The target is a DNA-binding protein from Cytophagales, or possibly one domain of it: MLHLLKKAQTGVRTREDVYTEFKTLVNMSPLELENWLETKTSRTPGQDTCESELVIDKKISRKLIKILLKKKIMLTKGEYECMDTIVNHINQLYNHKPTNDILVSNWRYALMNLGHDPLKVLEN

The starting binder is a nanobody, numbered sequentially along its chain: QVQLQESGGGLVQAGGSLRLSCVASGRTFSNDPMVWFRQAPGKERKFVAAIFKRYTEYAESVKGRFTISRDNAKNTVHLQMNSLKPEDTAVYYCHSKDFEEGKDYWGKGTQVTVSS

Predicted structure:
């Protein structure tokens, strides 16, 4: 997370920068994410959207699964825009990281809906 | 159904130790997080410690003094509390989250009183 903040300081991100950050931050497999999204707990966080004008429940997470299953060369402009929004959301959620009680927090659940499980970063 | 039952609380002198246990029944909880909370009179319930697989977490106020552990064969989680202080006086609650069903399970609590 901290290692990626320097790119935000340089301004506009290229598609290659977006892809690299996405592959770094999205650390759940398509199968893990699919299994998570079938749980009732995945529905408890507030709304997280790929774009600010799209207030949808699970549609962004399903787009994420489709992106994860595609070869890089097959990714569309819209999918890169979604990836960029997801990366920005993950980084924004880290500004609100709880000091404790991470394990059963809506913060973690919201991140998992975006394909990022913070326990995989914090686990030592 | 699913039940959590705390035990091991009591009155102890400052500097002393207690070992709390929480026994779960009604489901296997080895794939669920287990969390200890505490609530002092007139105060909000506060996080103490959590365990999930290899992950453990402690509130800053108890680091180095408290140790959480779990025995999956007995569906039990423990909280070893050493070097107890009067500030540790509270009702201690065991909590588990069923992620699939979105249900929170709470025990009824066990009182810990640390005298100065």
């Amino acid at each position: 997370m901290l290692h990626l903040l320097k790119k935000a300081q340089t301004g506009v991100r290229t598609r290659e920068d977006v892809y690299t950050e996405f592959k770094t931050l999205v650390n759940m497999s398509p199968l893990e994410l699919e299994n998570w999204l079938e749980t009732k707990t995945s529905r408890t966080p507030g709304q997280d959207t790929c774009e600010s004008e799209l207030v949808i429940d699970k549609k962004i997470s399903r787009k994420l699964i489709k992106i994860l299953l595609k070869k890089k060369i097959m990714l569309t402009k819209g999918e890169y825009e979604c990836m960029d929004t997801i990366v920005n959301h993950i980084n924004q959620l880290y500004n609100h990281k709880p000091t404790n009680d991470i394990l059963v927090s809506n913060w973690r659940y919201a991140l998992m809906n975006l394909g990022h499980d913070p326990l995989k970063v914090l686990e030592n | 159904q699913v039940q959590l039952q705390e035990s091991g609380g009591g009155l102890v002198q400052a500097g002393g130790s207690l070992r709390l246990s929480c026994v779960a029944s009604g489901r296997t909880f080895s794939n669920d997080p287990m969390v200890w909370f505490r609530q002092a009179p007139g105060k909000e319930r506060k996080f103490v410690a959590a365990i999930f697989k290899r992950y453990t977490e402690y509130a800053e106020s108890v680091k180095g003094r408290f140790t959480i552990s779990r025995d999956n064969a007995k569906n039990t989680v423990h909280l070893q509390m050493n070097s107890l202080k009067p500030e540790d006086t509270a009702v201690y609650y065991c909590h588990s989250k069923d992620f699939e069903e979105g249900k929170d399970y709470w025990g009824k609590g066990t009182q810990v009183t640390v005298s100065s």

All structures and binding outcomes here are computed, not measured.

## Positions 54 and 55

The starting nanobody is our template. Its Arg54 grazes the target's Glu123, and its Tyr55 rests on Leu103 and Leu119. Does mutating Arg54 to Asn and Tyr55 to Pro make a poorer binder?

Yes, a far poorer one is predicted, with no reliable pose. Proline removes an aromatic ring and constrains the backbone, though either mutation could be responsible.

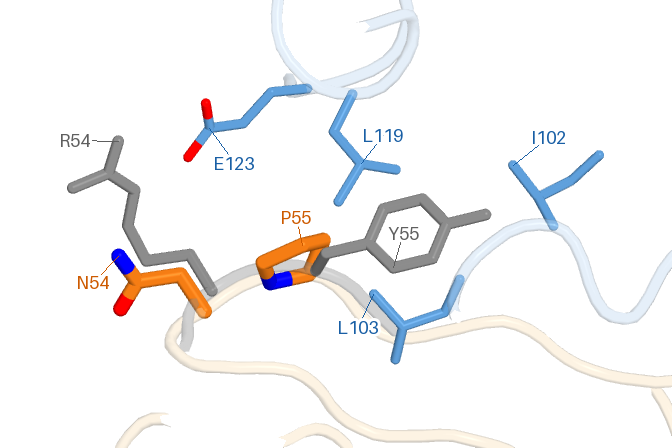
Tyr55 to Pro and Arg54 to Asn, overlaid on the template's pose near Leu103, Leu119 and Glu123, with old side chains gray, new ones orange and target residues blue. The close-ups each come from a single predicted structure, whose polar contacts are dashed; the text goes by what most predictions agree on, which may be fewer bonds.

## Position 101

The binder's Glu101 forms a salt bridge with the target's Lys40. Is it true that Glu101 to Ser would impair recognition?

True, predicted recognition collapses, and no convincing complex emerges. Serine is short and neutral, so it probably cannot replace that charge pair.

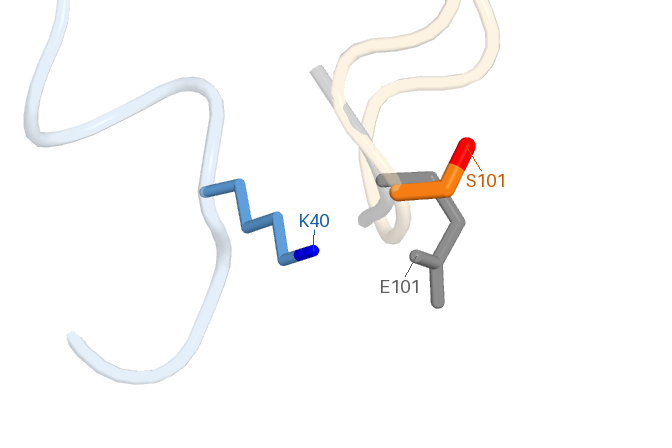
Glu101 to Ser beside the target's Lys40.

## Positions 33 and 57

Pro33 sits against the target's Leu103 and Val104, while Glu57 hydrogen-bonds to the backbone of its Asp101 and Ile102. What do Pro33 to Val and Glu57 to Asn do to the complex?

They weaken it greatly in the prediction, leaving the pose uncertain. The shorter asparagine may not reach that backbone, or proline's rigidity may be missed.

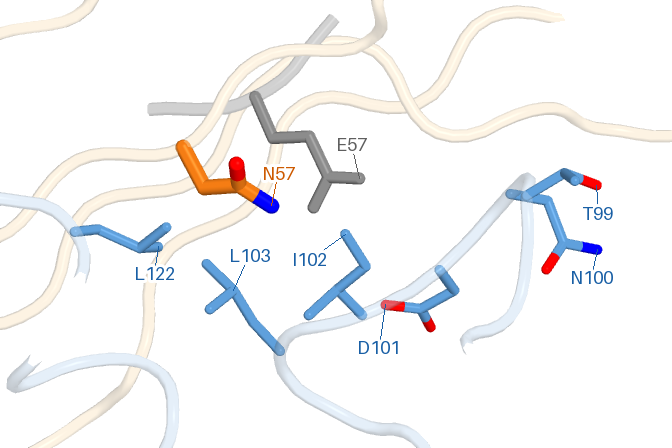
Glu57 to Asn near the target's Asp101 and Ile102.

## Positions 52, 53, 54 and 100

Phe52 lies on the target's Leu103 and Leu119, Lys53 has no steady partner, Arg54 brushes Glu123, and Glu100 bonds backbone to backbone with Lys40. Would Phe52 to Trp, Lys53 to Arg, Arg54 to Gly and Glu100 to Gln hurt binding?

No, they are predicted to help, and this becomes the template. Trp52 keeps both leucines, Arg53 and Gly54 make no lasting contact, and Gln100 keeps the backbone bond while adding packing on the target's Thr39. That packing may contribute, but no mutation is isolated.

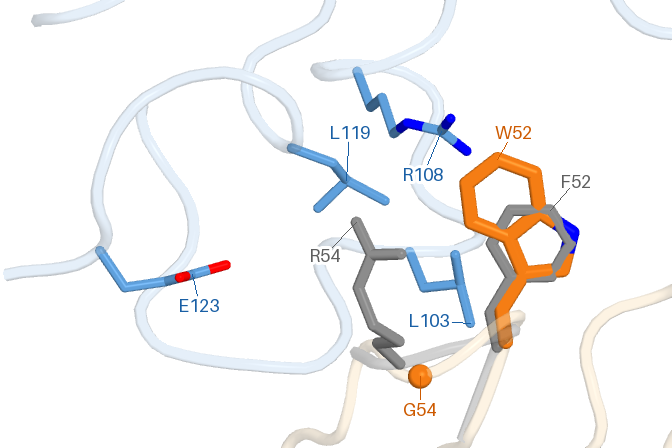
Phe52 to Trp and Arg54 to Gly near the target's Leu103, Leu119 and Glu123.

## Positions 52, 55, 57 and 100

Trp52 and Tyr55 cover the target's leucines, Glu57 holds its backbone, and Gln100 meets Thr39 and Lys40. Do Trp52 to Phe, Tyr55 to Arg, Glu57 to Asp and Gln100 to Glu give a poorer binder?

Yes, much poorer by prediction, with no dependable pose. Phe52 and Glu100 were tolerated in the starting design, so suspicion falls on the charged Arg55 and shortened Asp57.

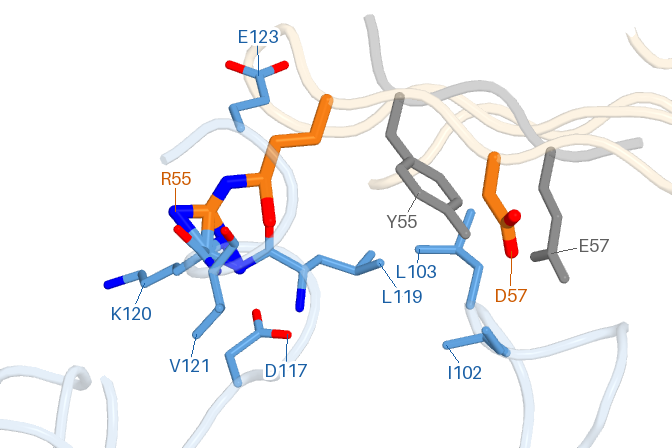
Tyr55 to Arg and Glu57 to Asp near the target's Ile102, Leu103 and Leu119.

## Position 101 on this template

Glu101 still pairs with the target's Lys40. Would Glu101 to Ser impair recognition here?

Yes, predicted recognition falls. Serine only skims Lys40, and Gln100 loses the target's Thr39. The salt bridge seems valuable in both backgrounds.

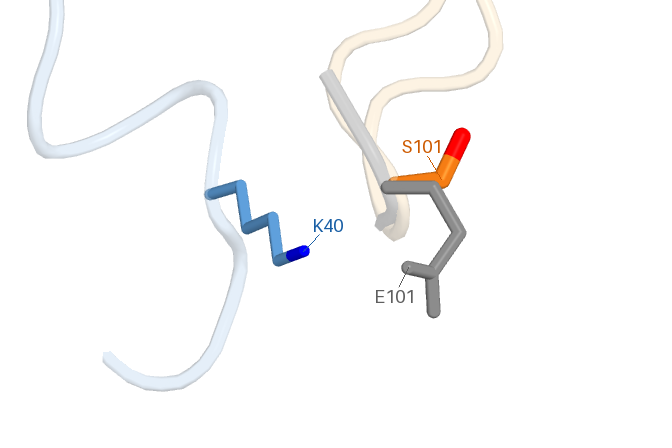
Glu101 to Ser next to the target's Lys40.

## Position 54

Gly54 has no steady contact with the target. What does Gly54 to Arg do to the strength of the complex?

Nothing notable is predicted, so the template stays. The arginine just brushes the target's Asn124, probably too lightly to matter.

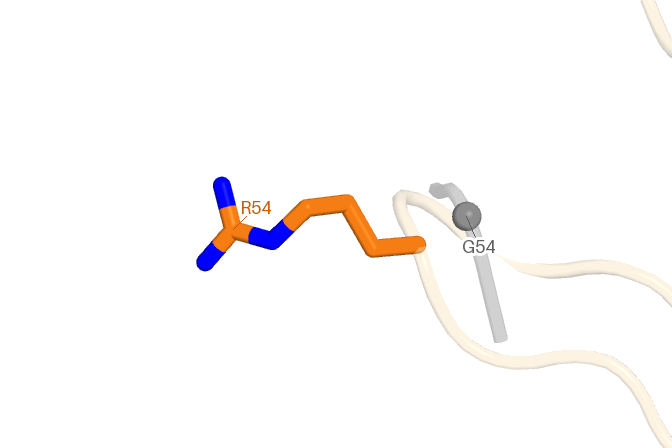
Gly54 to Arg, with no target residue close enough to draw.

## Position 52

Trp52 leans on the target's Leu103 and Leu119. Would Trp52 to Glu hurt how the binder sticks?

No, it should actually help, according to the prediction, and it joins the template. Glu52 still touches both leucines and adds a salt bridge with the target's Arg108. Its carbon stem apparently supplies enough packing while its tip pairs with the charge.

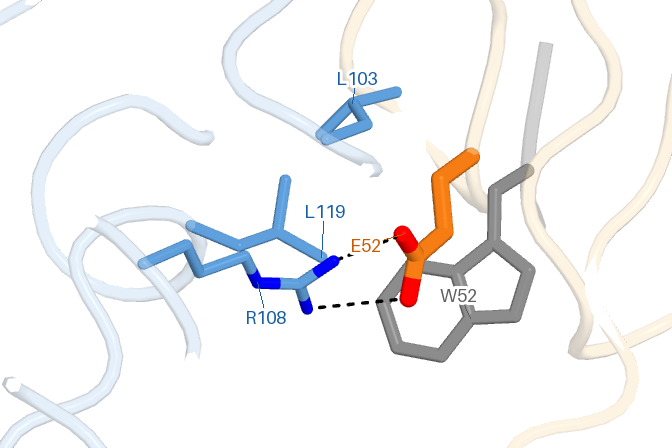
Trp52 to Glu among the target's Leu103, Arg108 and Leu119.

## Positions 52, 57, 98 and 99

Glu52 pairs with the target's Arg108, Glu57 holds its backbone, Asp98 grazes Thr41, and Phe99 nestles against Trp36, Thr41 and Tyr109. Do Glu52 to Asp, Glu57 to Phe, Asp98 to Asn and Phe99 to Met make a poorer binder?

Yes, the prediction is poorer. Asp52 keeps the salt bridge, and Asn98 changes little. Phe57 trades its hydrogen bonds for largely hydrophobic packing, and Met99 misses the target's Trp36. Either loss could explain the drop.

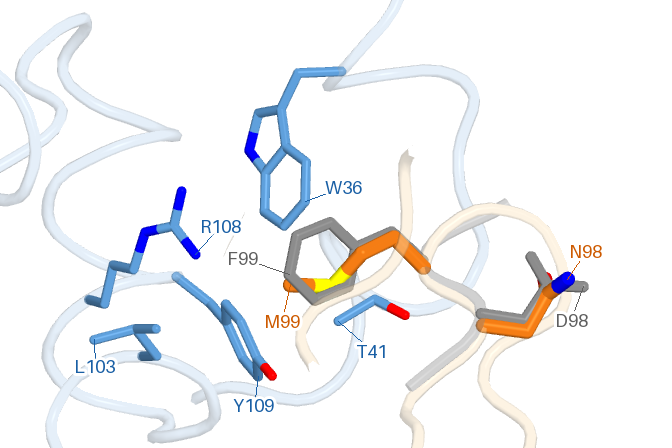
Phe99 to Met and Asp98 to Asn near the target's Trp36, Thr41 and Tyr109.

## Position 99

Besides packing, Phe99 hydrogen-bonds to the target's Thr41 through its backbone. Is it true that Phe99 to Met alone would impair recognition?

True, in the model. Methionine keeps those bonds and touches the target's Trp36, Thr41 and Tyr109, so the contacts don't explain the decline. A flat, rigid ring may simply fit these aromatic neighbors better.

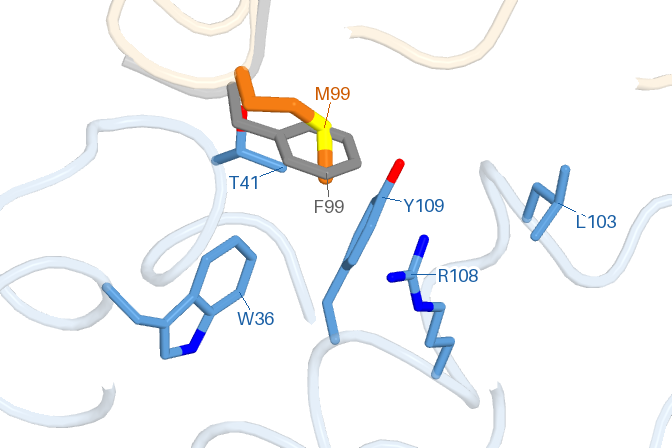
Phe99 to Met beside the target's Trp36, Thr41 and Tyr109.

## Another look at position 52

Glu52 touches the target's two leucines and Arg108. What does Glu52 to Phe do to the complex?

It weakens the predicted complex. Phenylalanine keeps the leucines but loses the salt bridge. Since glutamate also beats tryptophan, the charge pair is the likely advantage.

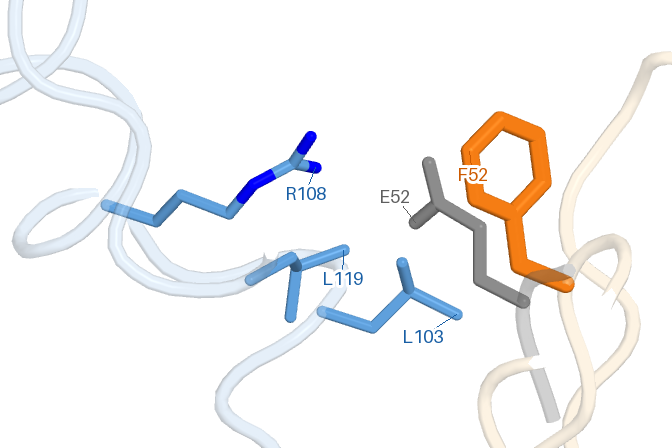
Glu52 to Phe among the target's Leu103, Arg108 and Leu119.

## Positions 54 and 95

Gly54 now grazes the target's Glu123, and His95 just reaches Val104. Would Gly54 to Arg with His95 to Phe hurt binding?

No, the pair is predicted to help, and both enter the template. Arg54 hydrogen-bonds to the target's Asn124, and Phe95 settles on Val104, a good hydrophobic match. Arg54 alone made little difference earlier, which hints at Phe95, but that template was different.

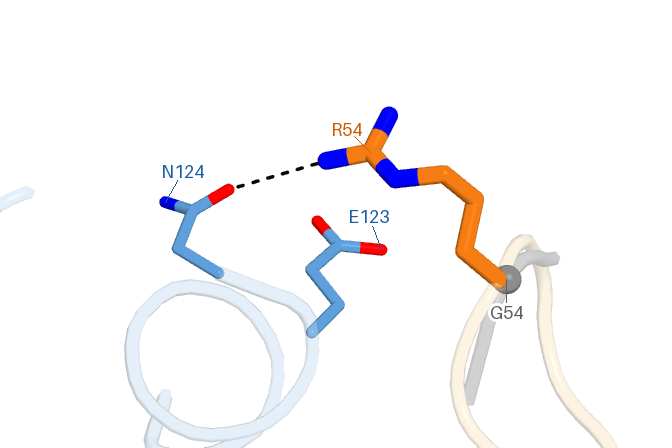
Gly54 to Arg near the target's Glu123 and Asn124.

## Positions 35, 51, 53 and 99

Val35 rests on the target's Val104, Ile51 skims Leu103, Arg53 now meets Leu119 and pairs with Glu123, and Phe99 lies against Trp36 and Tyr109. Do Val35 to Arg, Ile51 to Gly, Arg53 to Ile and Phe99 to Gln give a poorer binder?

Yes, predicted binding is far poorer. Arg35 gains a salt bridge with the target's Asp101, but Ile53 loses its partners and Gln99 keeps only its backbone bonds. Those losses probably outweigh the gain, and Gly51 may loosen the fold.

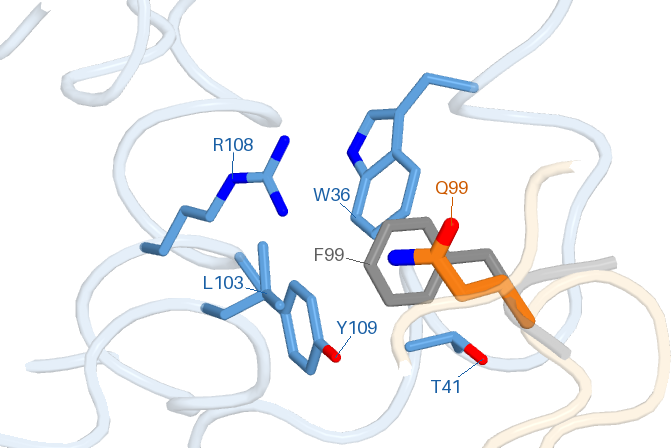
Phe99 to Gln near the target's Trp36, Thr41 and Tyr109.

## Positions 53, 54, 97 and 102

Arg53 and Arg54 hold the target's Glu123 and Asn124, Lys97 lies on Thr41 and Tyr109, and Gly102 brushes Lys40 and Thr41. Would Arg53 to Tyr, Arg54 to Thr, Lys97 to Thr and Gly102 to Phe impair recognition?

Yes, severely in the prediction, which finds no trustworthy pose. Removing long, positive side chains and adding bulk at a glycine could each contribute.

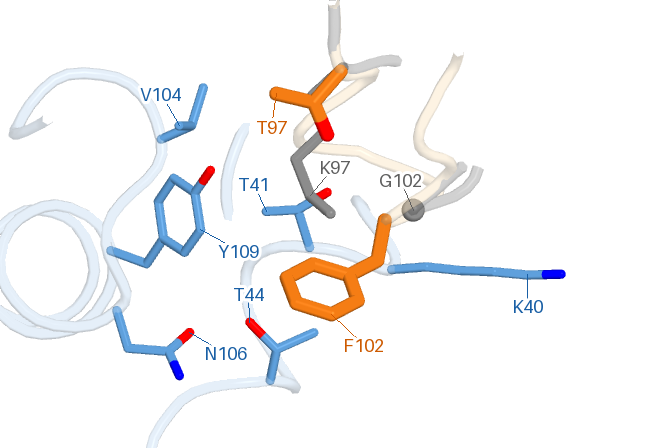
Gly102 to Phe and Lys97 to Thr, overlaid on the template's pose near the target's Lys40, Thr41 and Tyr109.

## Position 55

Tyr55 now spans the target's Ile102, Leu103, Leu119, Leu122 and Glu123. What does Tyr55 to His do to the complex?

It sharply reduces predicted strength. Histidine keeps only Leu119, and the binder's Arg53 loses its salt bridge. The smaller, more polar ring seems unable to cover this hydrophobic patch.

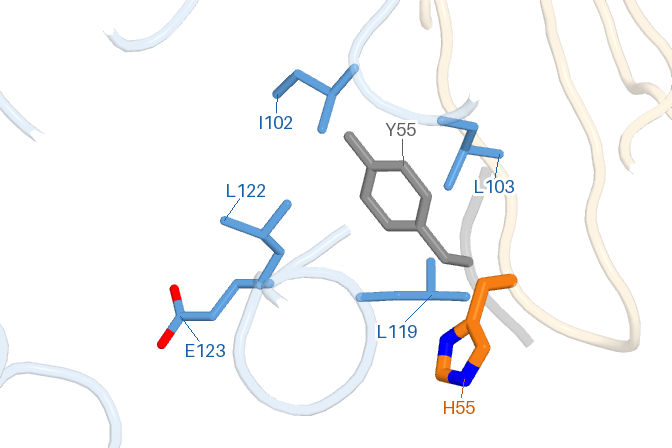
Tyr55 to His against the target's Ile102, Leu103, Leu119, Leu122 and Glu123.

## Position 102

The binder's Gly102 lightly touches the target's Lys40 and Thr41. Would Gly102 to Pro hurt binding?

Yes, it is predicted to hurt badly. Proline presses on Lys40, but the binder's Phe37 and Tyr55 lose contacts elsewhere. Stiffening CDR3 may shift how the whole nanobody sits.

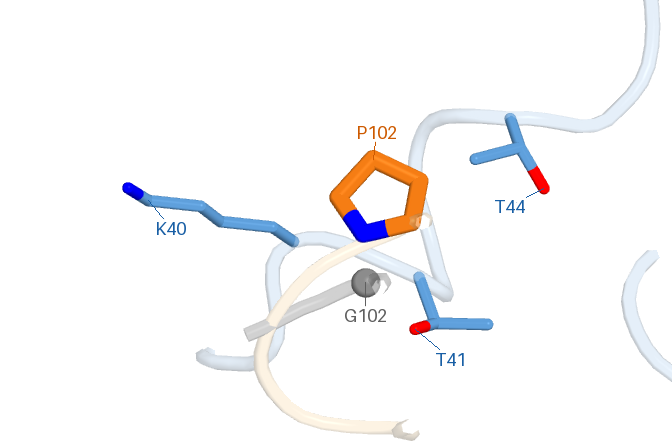
Gly102 to Pro near the target's Lys40 and Thr41.

## Back to positions 54 and 55

Arg54 bonds to the target's Asn124, and Tyr55 covers the hydrophobic patch. Do Arg54 to Leu and Tyr55 to Asn make a poorer binder?

Yes, a much poorer one is expected. Leu54 finds no steady partner, and Asn55 retains only the target's Leu119. The resemblance to His55 suggests that losing tyrosine is the main cost.

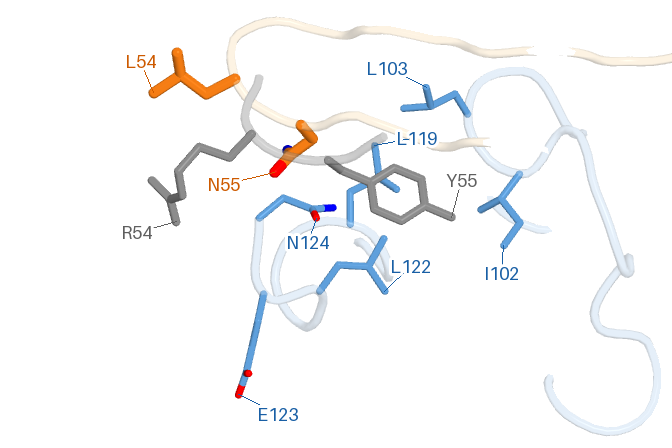
Tyr55 to Asn and Arg54 to Leu near the target's Leu103, Leu119 and Asn124.

## Leucine at position 55

Tyr55's partners on the target are mostly leucines and an isoleucine. Is it true that Tyr55 to Leu would impair recognition?

True, and the predicted loss is large. Leu55 also reaches only the target's Leu119, and Arg53's salt bridge disappears. Hydrophobicity evidently needs to come with tyrosine's size and shape.

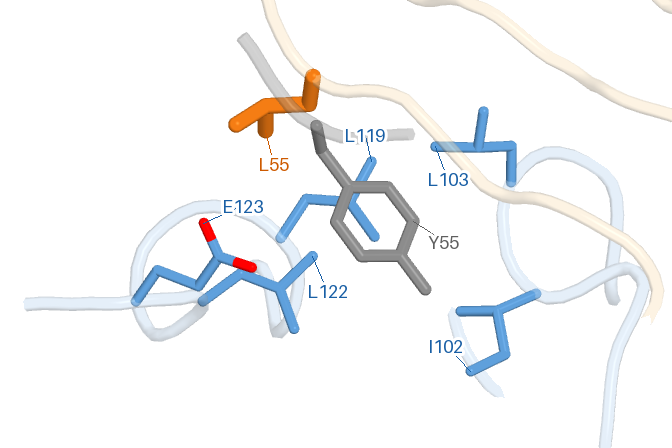
Tyr55 to Leu against the target's Ile102, Leu103, Leu119 and Leu122.

## Positions 57 and 100

Glu57 bonds to the backbone of the target's Asp101 and Ile102, while Gln100 meets Thr39 and Lys40. What do Glu57 to Asp and Gln100 to Glu do to the complex?

They weaken it greatly in the model. Asp57 loses the hydrogen bonds and sits near the target's Asp101, likely repelling it. Glu100 keeps its backbone bond but loses Thr39. The two effects cannot be separated.

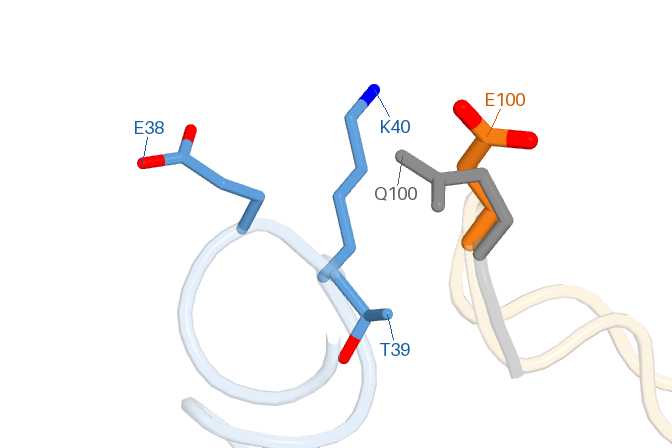
Gln100 to Glu near the target's Glu38, Thr39 and Lys40.

## What this target wants

The best design carries Phe52 to Glu, Lys53 to Arg, His95 to Phe and Glu100 to Gln, with Arg54 restored. It is predicted to bind far better than the start, in a confidently modelled pose: QVQLQESGGGLVQAGGSLRLSCVASGRTFSNDPMVWFRQAPGKERKFVAAIERRYTEYAESVKGRFTISRDNAKNTVHLQMNSLKPEDTAVYYCFSKDFQEGKDYWGKGTQVTVSS

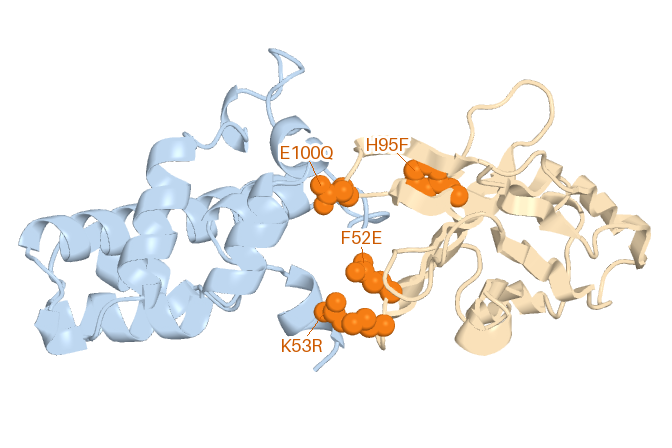
The final complex, with the target pale blue, the binder pale orange and side chains that differ from the start as orange spheres.

The predictions favor aromatic rings on the target's hydrophobic surfaces: Tyr55 across the patch around Leu103 and Leu119, Phe99 against Trp36 and Tyr109, and probably Phe95 on Val104. Around these they favor complementary charges, with Glu52 facing the target's Arg108, Glu101 facing Lys40 and, less directly tested, Arg53 facing Glu123. Glu57 appears to need its full length to reach the target's backbone, though it was never changed alone.

They argue against shrinking Tyr55, replacing the ring of Phe99, removing the negative charge at binder positions 52 or 101, and stiffening Gly102 with proline.